# A nanobody against an ABC system middle component from Campylobacterales

The target is the middle component of a three-component ABC system from Campylobacterales. The site is a largely helical surface with adjoining loops, where a few hydrophobic side chains lie among many charged ones.

Target sequence: MNDTYNNIGISIVGFLSIIRFFDEIEYSKSLLINPILLHNKTVTYLKSRTTKPKGIEDLITSKIELFFDFNKRYYSFLELSINTIIIAQKMNFITLQNSKIIPIKEQIDKFDFSNESLGTRAINIIQASEKLSVLLKQENTDSLYFTLRIEI

Starting nanobody (VHH) sequence: QVQLQESGGGLVQAGGSLKLSCTASGLTDSTKAMGWFRQIARKKREFVASIYLDTGYTNYLDSVKGRFIISRDDAKNTLYLQMNSLKPEDTAVYYCAALTTYRTATRPEYFDYWGQGTQVTVSS

A model of the two together, with the target as the first chain:
Amino acid sequence: MNDTYNNIGISIVGFLSIIRFFDEIEYSKSLLINPILLHNKTVTYLKSRTTKPKGIEDLITSKIELFFDFNKRYYSFLELSINTIIIAQKMNFITLQNSKIIPIKEQIDKFDFSNESLGTRAINIIQASEKLSVLLKQENTDSLYFTLRIEI
Amino acid sequence: QVQLQESGGGLVQAGGSLKLSCTASGLTDSTKAMGWFRQIARKKREFVASIYLDTGYTNYLDSVKGRFIISRDDAKNTLYLQMNSLKPEDTAVYYCAALTTYRTATRPEYFDYWGQGTQVTVSS
């Protein structure tokens, strides 16, 4: 285990907190969630009421230290991200169609994102998730991967 | 204590337009989203549109997409609903509401504060 604090439970919270804003999301775009939302310093920055980045590039240039060696961080979360998608599908939160993730909104709406017993880290992630969902919606997947300098 | 006051309802012919306003007072950092809901007598309140205040992200009921536009004026703390191409089935009491949690801004049971409502009637 690379990090017991980055477990499947916290990853499910982060995943659901983003995909609830999408009608559909490409599988490859959804793999960007963990390396951003499971990075505590990035979440602390994003959740601040005064933080209003205009796009992913603006976020990166404003806080370049949060994205140093992001390619390595992306791959370090990849197994956890894939396992999160598998479990979300088994829990009936999503379906997979043609390389796209389709949220099952009725099931996701049953999740209580205001539940204080989820813990402080989960609450912080949820508070940051709305802004990240907007940033992810603004650009196509190829553009996001290019801007984040992810090597495929 | 968020207080919400709707205005702009009325009688309009099918195909016409109305612009609803909701003046809000007492908004705080805890206010996450605002929205419009509607109710026909003896039915549950139906989601129409919502906007997240921090990001400007909007949601719409499928049957109103392309016809209705939610917006706000931060300086006046006023929420708007521009309703175009109105149909008789849009006839309802329209409510302004505010959400103070991180729950999804499309379910009426999640909204904490409500206005008194304004009647919109669309004649055929």
């Amino acid at each position: 285990m690379n990090d017991t604090y980055n477990n499947i439970g916290i990853s499910i919270v982060g995943f659901l907190s983003i995909i609830r804003f999408f009608d559909e999301i490409e599988y490859s775009k959804s793999l960007l969630i963990n390396p951003i939302l499971l990075h505590n310093k990035t979440v602390t920055y994003l959740k601040s009421r005064t933080t209003k980045p205009k796009g992913i590039e603006d976020l990166i240039t404003s806080k370049i230290e949060l994205f140093f060696d992001f390619n390595k961080r992306y791959y370090s979360f990849l197994e956890l991200s894939i396992n999160t998608i598998i479990i979300a599908q088994k829990m009936n939160f999503i379906t997979l169609q043609n390389s796209k993730i389709i949220p099952i909104k009725e099931q996701i709406d049953k999740f209580d994102f205001s539940n204080e017993s989820l813990g402080t880290r989960a609450i912080n992630i949820i508070q940051a998730s709305e802004k990240l969902s907007v940033l992810l919606k603004q650009e196509n997947t190829d553009s996001l991967y290019f801007t984040l300098r992810i090597e495929i | 204590q968020v207080q919400l006051q709707e205005s702009g309802g009325g009688l309009v012919q099918a195909g016409g337009s109305l612009k609803l306003s909701c003046t809000a007072s007492g908004l705080t950092d805890s206010t996450k989203a605002m929205g419009w809901f509607r109710q026909i007598a003896r039915k549950k309140r139906e989601f129409v549109a919502s906007i997240y205040l921090d990001t400007g992200y909007t949601n719409y009921l499928d049957s109103v997409k392309g016809r209705f536009i939610i917006s706000r004026d931060d300086a006046k703390n006023t929420l708007y609903l521009q309703m175009n191409s109105l149909k008789p089935e849009d006839t309802a009491v329209y409510y302004c509401a505010a959400l103070t949690t991180y729950r999804t801004a499309t379910r009426p049971e999640y909204f904490d504060y409500w206005g008194q409502g304004t009647q919109v009637t669309v004649s055929s």

The structures and binding changes described here come from computational prediction, and none has been measured. Residues are numbered sequentially along each chain, without an antibody numbering scheme.

At the start, the binder's CDR1 reaches the target's Arg49. CDR2 lies against the target's Phe21 and the helix carrying Glu130, Lys131, Val134 and Lys137. CDR3 covers the target's Arg20, Ile126 and Gln127 and the stretch from Asp109 to Ser114.

## CDR3 beside Ser114 and Asp109

Thr101Ser removes a methyl group from a CDR3 residue that only grazes the target's Ser114. The substitution is predicted to strengthen binding, and this variant becomes the current lead. Ser101 now hydrogen-bonds to Ser114, and the binder's Thr104 to the target's Arg20. The unbranched side chain may be freer to aim its hydroxyl.

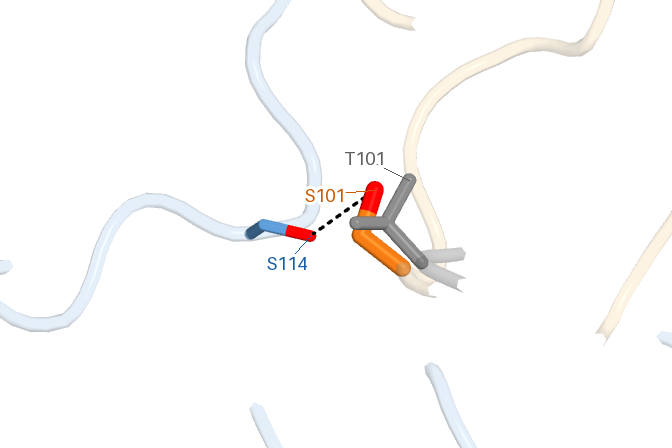
Thr101Ser beside the target's Ser114, with the old side chain in gray, the new one in orange and target residues in blue. Dashes in these pictures mark polar contacts in a single prediction; a bond that most other predictions lack is treated as absent in the text.

Arg107Asn shortens and neutralizes a CDR3 side chain that rests against the target's Asp109. The result is a predicted loss. Asn107 hydrogen-bonds to Asp109, but the packing goes, as do the newly acquired hydrogen bonds and one from the binder's Thr106 to Asp109. A larger residue here probably helps seat the loop.

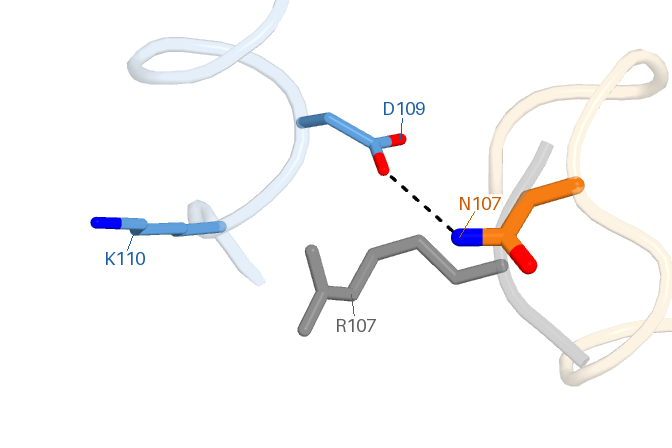
Arg107Asn with the target's Asp109 and Lys110.

## Charged contacts across the three loops

Asp29Asn + Asp54Lys replaces two of the binder's acids. Asp29 in CDR1 lies against the target's Arg49 and makes a backbone hydrogen bond to it, while Asp54 in CDR2 brushes the target's Lys52, Glu130 and Lys131. Binding is predicted to weaken greatly, and the nanobody cannot be placed reliably. Making the binder more positive near basic target residues could be responsible, though the two effects cannot be separated.

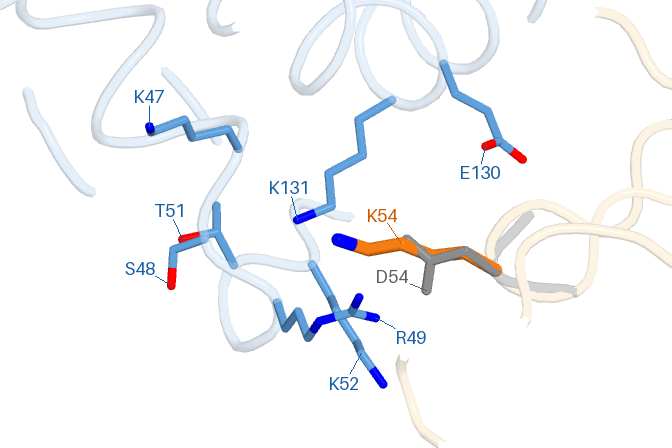
Asp54Lys overlaid on the earlier pose, near target residues including Arg49, Lys52, Glu130 and Lys131.

Arg103Glu reverses the charge of a CDR3 residue that salt-bridges to the target's Asp112 and lies against it and Ser114. Predicted binding is about unchanged, and the current lead stays. The nanobody adopts a different pose, however, with Glu103 skimming the target's Lys52, Val134 and Gln138. The tie therefore does not show that the original pose can spare its salt bridge.

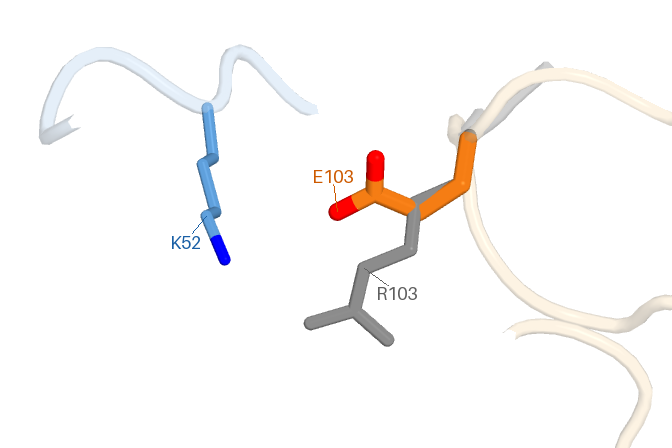
Arg103Glu near the target's Lys52, with the old binder overlaid on the new pose.

## Along the helix from Ile126 to Lys137

Lys32Asn + Tyr102Ser alters two loops. Lys32 in CDR1 sits close to the like charge of the target's Arg49. Tyr102 in CDR3 rests on the target's Ile126 and Gln127, with backbone hydrogen bonds to Arg20 and Ser114. The pair brings a large predicted loss and leaves no dependable pose. Losing the ring may outweigh any relief of repulsion, but this variant does not isolate either change.

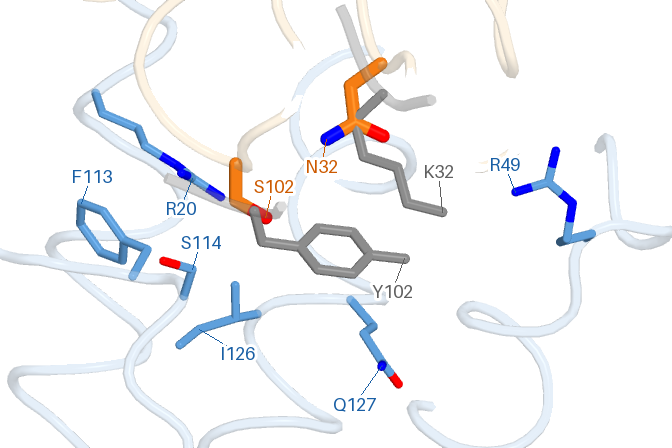
Lys32Asn + Tyr102Ser with the target's Arg20, Arg49, Phe113, Ser114, Ile126 and Gln127.

Thr55Trp puts an indole in CDR2, where threonine hydrogen-bonds to the target's Glu130 and nestles against it and Val134. This is predicted to weaken binding sharply. No convincing complex emerges, plausibly because tryptophan lacks the hydroxyl and is too bulky to sit so near the helix.

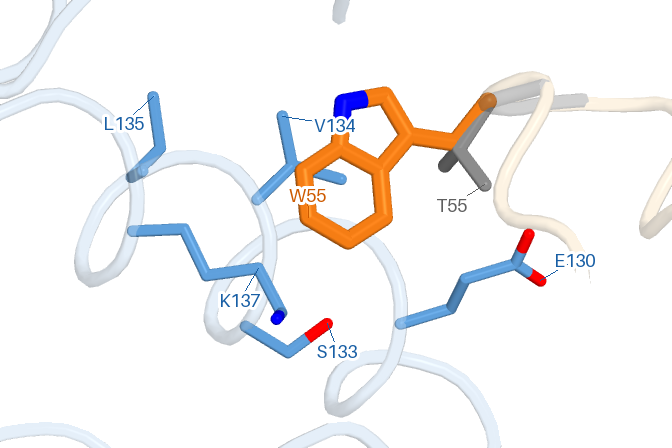
Thr55Trp overlaid on the earlier pose, beside the target's Glu130, Ser133, Val134, Leu135 and Lys137.

Tyr102His sets a smaller, more polar ring where the binder's tyrosine covers the target's Ile126 and Gln127. A predicted loss follows, and the pose becomes uncertain. Aromatic character alone seems insufficient here.

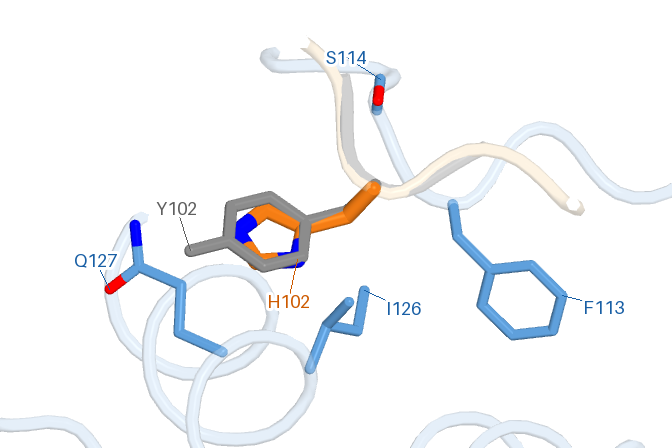
Tyr102His with the target's Phe113, Ser114, Ile126 and Gln127.

## CDR3 between Asp109 and Gln127

Arg107Tyr exchanges the binder's flexible arginine, which leans on the target's Asp109, for a phenol. It gives a predicted gain and joins Ser101 in the current lead. Tyr107 both packs against Asp109 and hydrogen-bonds to it, a combination that may steady the loop.

Other binder residues adjust as well. Thr55 now meets the target's Lys131, Tyr102 reaches its Phe113, and Thr104 hydrogen-bonds to its Asp109. The hydrogen bonds from Ser101 to Ser114 and from Thr106 to Asp109 disappear, so neither looks essential.

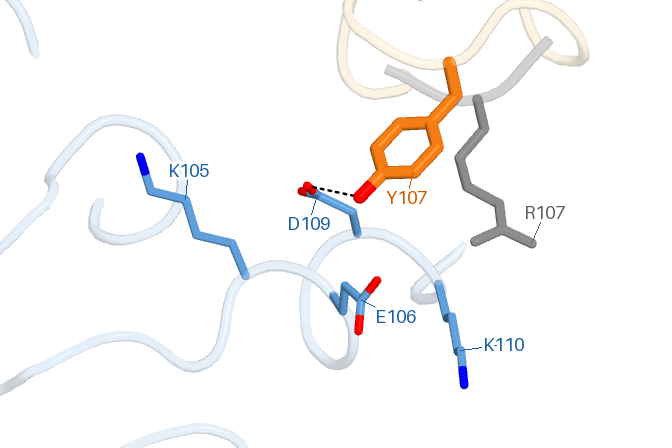
Arg107Tyr with the target's Lys105, Glu106, Asp109 and Lys110.

Tyr102Arg places a long, positive side chain where the binder's ring now spans the target's Phe113, Ile126 and Gln127. The change is predicted to weaken binding. Arg102 keeps the backbone hydrogen bonds and forms a salt bridge with the target's Glu130, but loses Phe113. In CDR2, Thr55 gives up its hydrogen bond to Glu130, and Asp54 ends up near that same acid. The new salt bridge apparently does not repay what it disturbs.

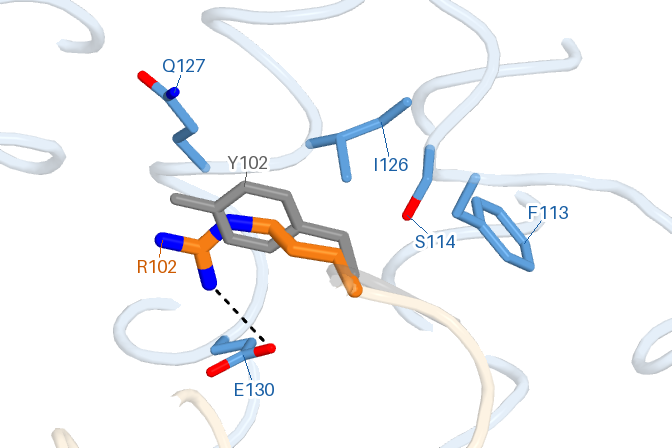
Tyr102Arg with the target's Phe113, Ser114, Ile126, Gln127 and Glu130.

## CDR1 at Arg49

Asp29Thr removes the binder carboxylate that, in the current lead, lies against the target's Arg49 and forms a salt bridge with it. The predicted loss is large, and no reliable pose remains. This single substitution suggests that the charge pair is an anchor, which also fits the earlier variant containing Asn29.

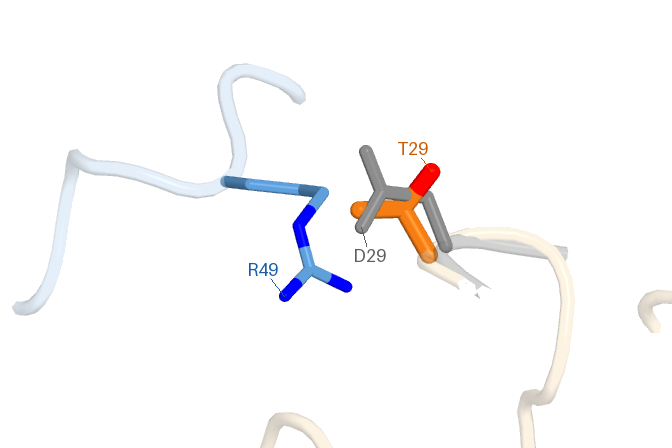
Asp29Thr overlaid on the earlier pose, beside the target's Arg49.

## CDR2 over Phe21 and Glu130

Tyr52Ser + Tyr57Phe trims two CDR2 tyrosines. Tyr52 rests on the target's Phe21 and Glu130, while Tyr57 contacts its Phe21 and Lys137 and hydrogen-bonds to the Phe21 backbone. Together the substitutions are predicted to strengthen binding, and both enter the current lead. Ser52 hydrogen-bonds to Glu130, and Phe57 retains the ring's packing without the hydroxyl. A small polar group may suit Glu130 better than a ring does, although neither substitution can be credited alone.

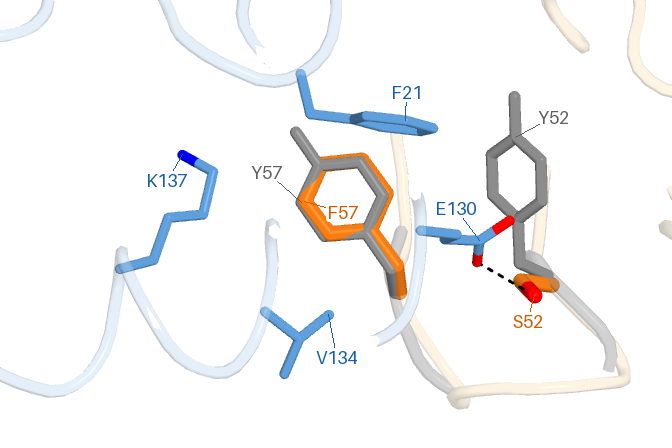
Tyr52Ser + Tyr57Phe with the target's Phe21, Glu130, Val134 and Lys137.

Ser52Asp + Thr55Tyr replaces the small binder residues that hydrogen-bond to the target's Glu130, of which Thr55 also fits against Lys131 and Val134. Predicted binding falls steeply, and the nanobody has no well-defined placement. An aspartate could repel Glu130, and tyrosine could crowd the helix as tryptophan may have done. Either might be enough.

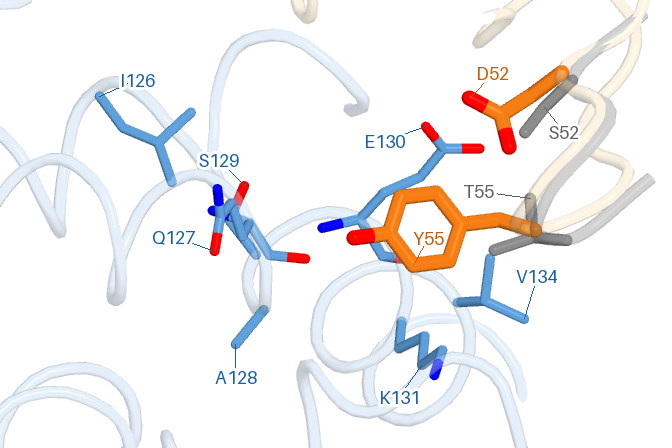
Ser52Asp + Thr55Tyr overlaid on the earlier pose, with target residues including Gln127, Glu130, Lys131 and Val134.

## CDR3 over Phe113, Ile126 and Gln127

Tyr102Asn swaps the binder's ring, still spread over the target's Phe113, Ile126 and Gln127, for a short amide. The outcome is a predicted loss. Asn102 preserves the backbone hydrogen bonds and touches Phe113 and Ile126, but no longer covers Gln127, suggesting that the breadth of the side chain matters.

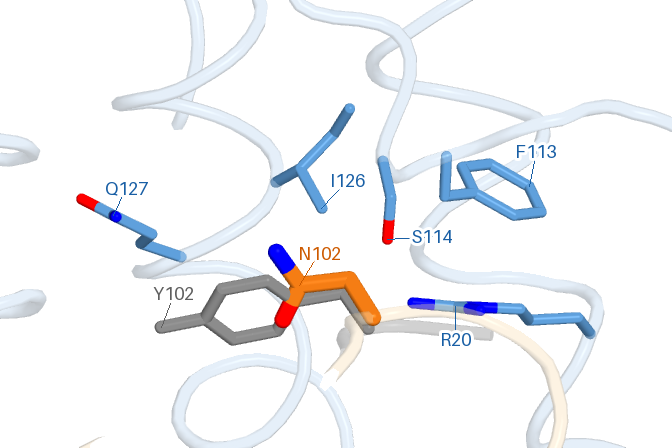
Tyr102Asn with the target's Arg20, Phe113, Ser114, Ile126 and Gln127.

Tyr102Arg replaces the same ring on the same patch, this time with Ser52 and Phe57 present in CDR2. Binding is again predicted to weaken. Arg102 contacts the target's Ile126 and Gln127 but loses Phe113 and the backbone hydrogen bond to Ser114, and it forms no salt bridge. Packing also lapses between the binder's Asp29 and the target's Arg49, and between Thr55 and Val134, so the tyrosine may help position the whole nanobody.

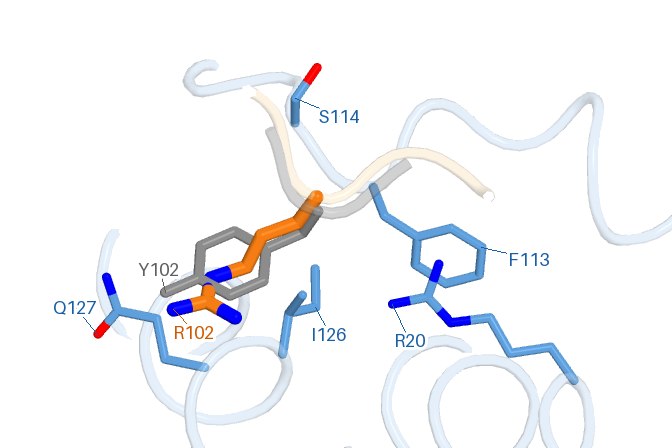
Tyr102Arg with the target's Arg20, Phe113, Ser114, Ile126 and Gln127.

Tyr102Leu + Thr104His puts an aliphatic side chain on that patch and enlarges the binder's Thr104, which touches and hydrogen-bonds to the target's Asp109. The pair is predicted to weaken binding greatly. Without a trustworthy pose, the contacts cannot show which substitution is responsible.

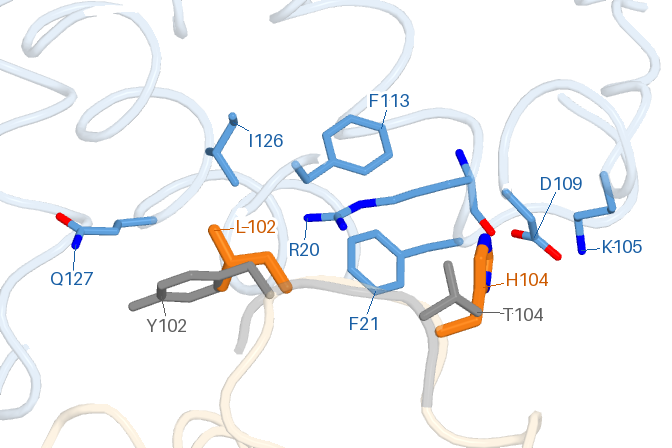
Tyr102Leu + Thr104His with target residues including Arg20, Asp109, Phe113, Ile126 and Gln127.

## CDR3 along Asp109 to Asp112

Tyr107Ile trades the binder's phenol, which packs against and hydrogen-bonds to the target's Asp109, for a branched hydrocarbon. This brings a predicted loss. Ile107 still touches Asp109, but its side chain cannot hydrogen-bond, and the binder's Arg103 loses its packing against the target's Asp112. Taken with arginine and asparagine, this suggests that position 107 does best with packing and a hydrogen bond together.

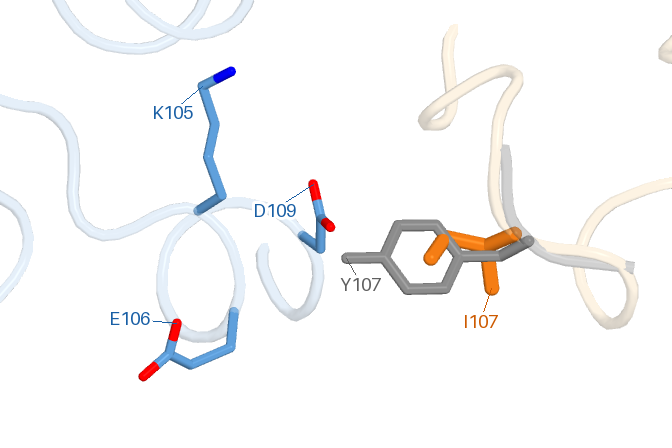
Tyr107Ile with the target's Lys105, Glu106 and Asp109.

Arg103Lys keeps the charge of a binder residue that lies against the target's Asp112, salt-bridges to it and hydrogen-bonds to the backbone of Phe111. A large predicted loss results. Lys103 makes none of those contacts and simply rests on the target's Ser114. In this pose, the flat guanidinium group with its several donors probably matters beyond its charge.

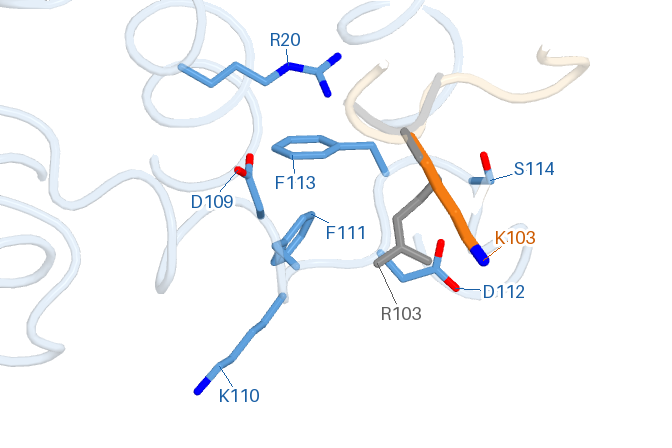
Arg103Lys with the target's Arg20 and the stretch from Asp109 to Ser114.

## The interface as a whole

The best design carries Tyr52Ser + Tyr57Phe + Thr101Ser + Arg107Tyr. It shows a large predicted gain over the starting nanobody, although confidence in its modelled interface is only moderate.

Final sequence: QVQLQESGGGLVQAGGSLKLSCTASGLTDSTKAMGWFRQIARKKREFVASISLDTGFTNYLDSVKGRFIISRDDAKNTLYLQMNSLKPEDTAVYYCAALTSYRTATYPEYFDYWGQGTQVTVSS

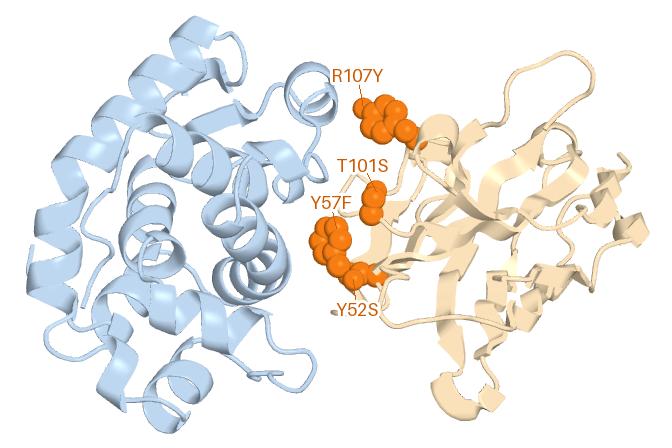
The final complex, with the target in pale blue, the binder in pale orange and the side chains that differ from the start as orange spheres.

The predictions favor a binder that engages this target with all three loops. In CDR3, they favor tyrosine at 102 across the target's Phe113, Ile126 and Gln127, and arginine at 103 for its Asp112 and the Phe111 backbone. The target's Asp109 is best met by residues that both pack and hydrogen-bond, as Thr104 and Tyr107 do, while the binder's Tyr110 bonds to its backbone. Serine is preferred to threonine at 101, though its hydrogen bond does not persist.

In CDR1, the preference is for aspartate at 29, facing the target's Arg49. In CDR2, the favored combination is small hydroxyl side chains at 52 and 55 for the target's Glu130, with an aromatic ring at 57 against its Phe21 and Lys137.

The predictions argue against neutralizing Asp29, adding bulk at 55, replacing Tyr102, using lysine at 103, or settling for only packing or only a hydrogen bond at 107. Aspartate at 52, lysine at 54, asparagine at 32 and histidine at 104 appear only in unfavorable pairs, so the case against each is less certain.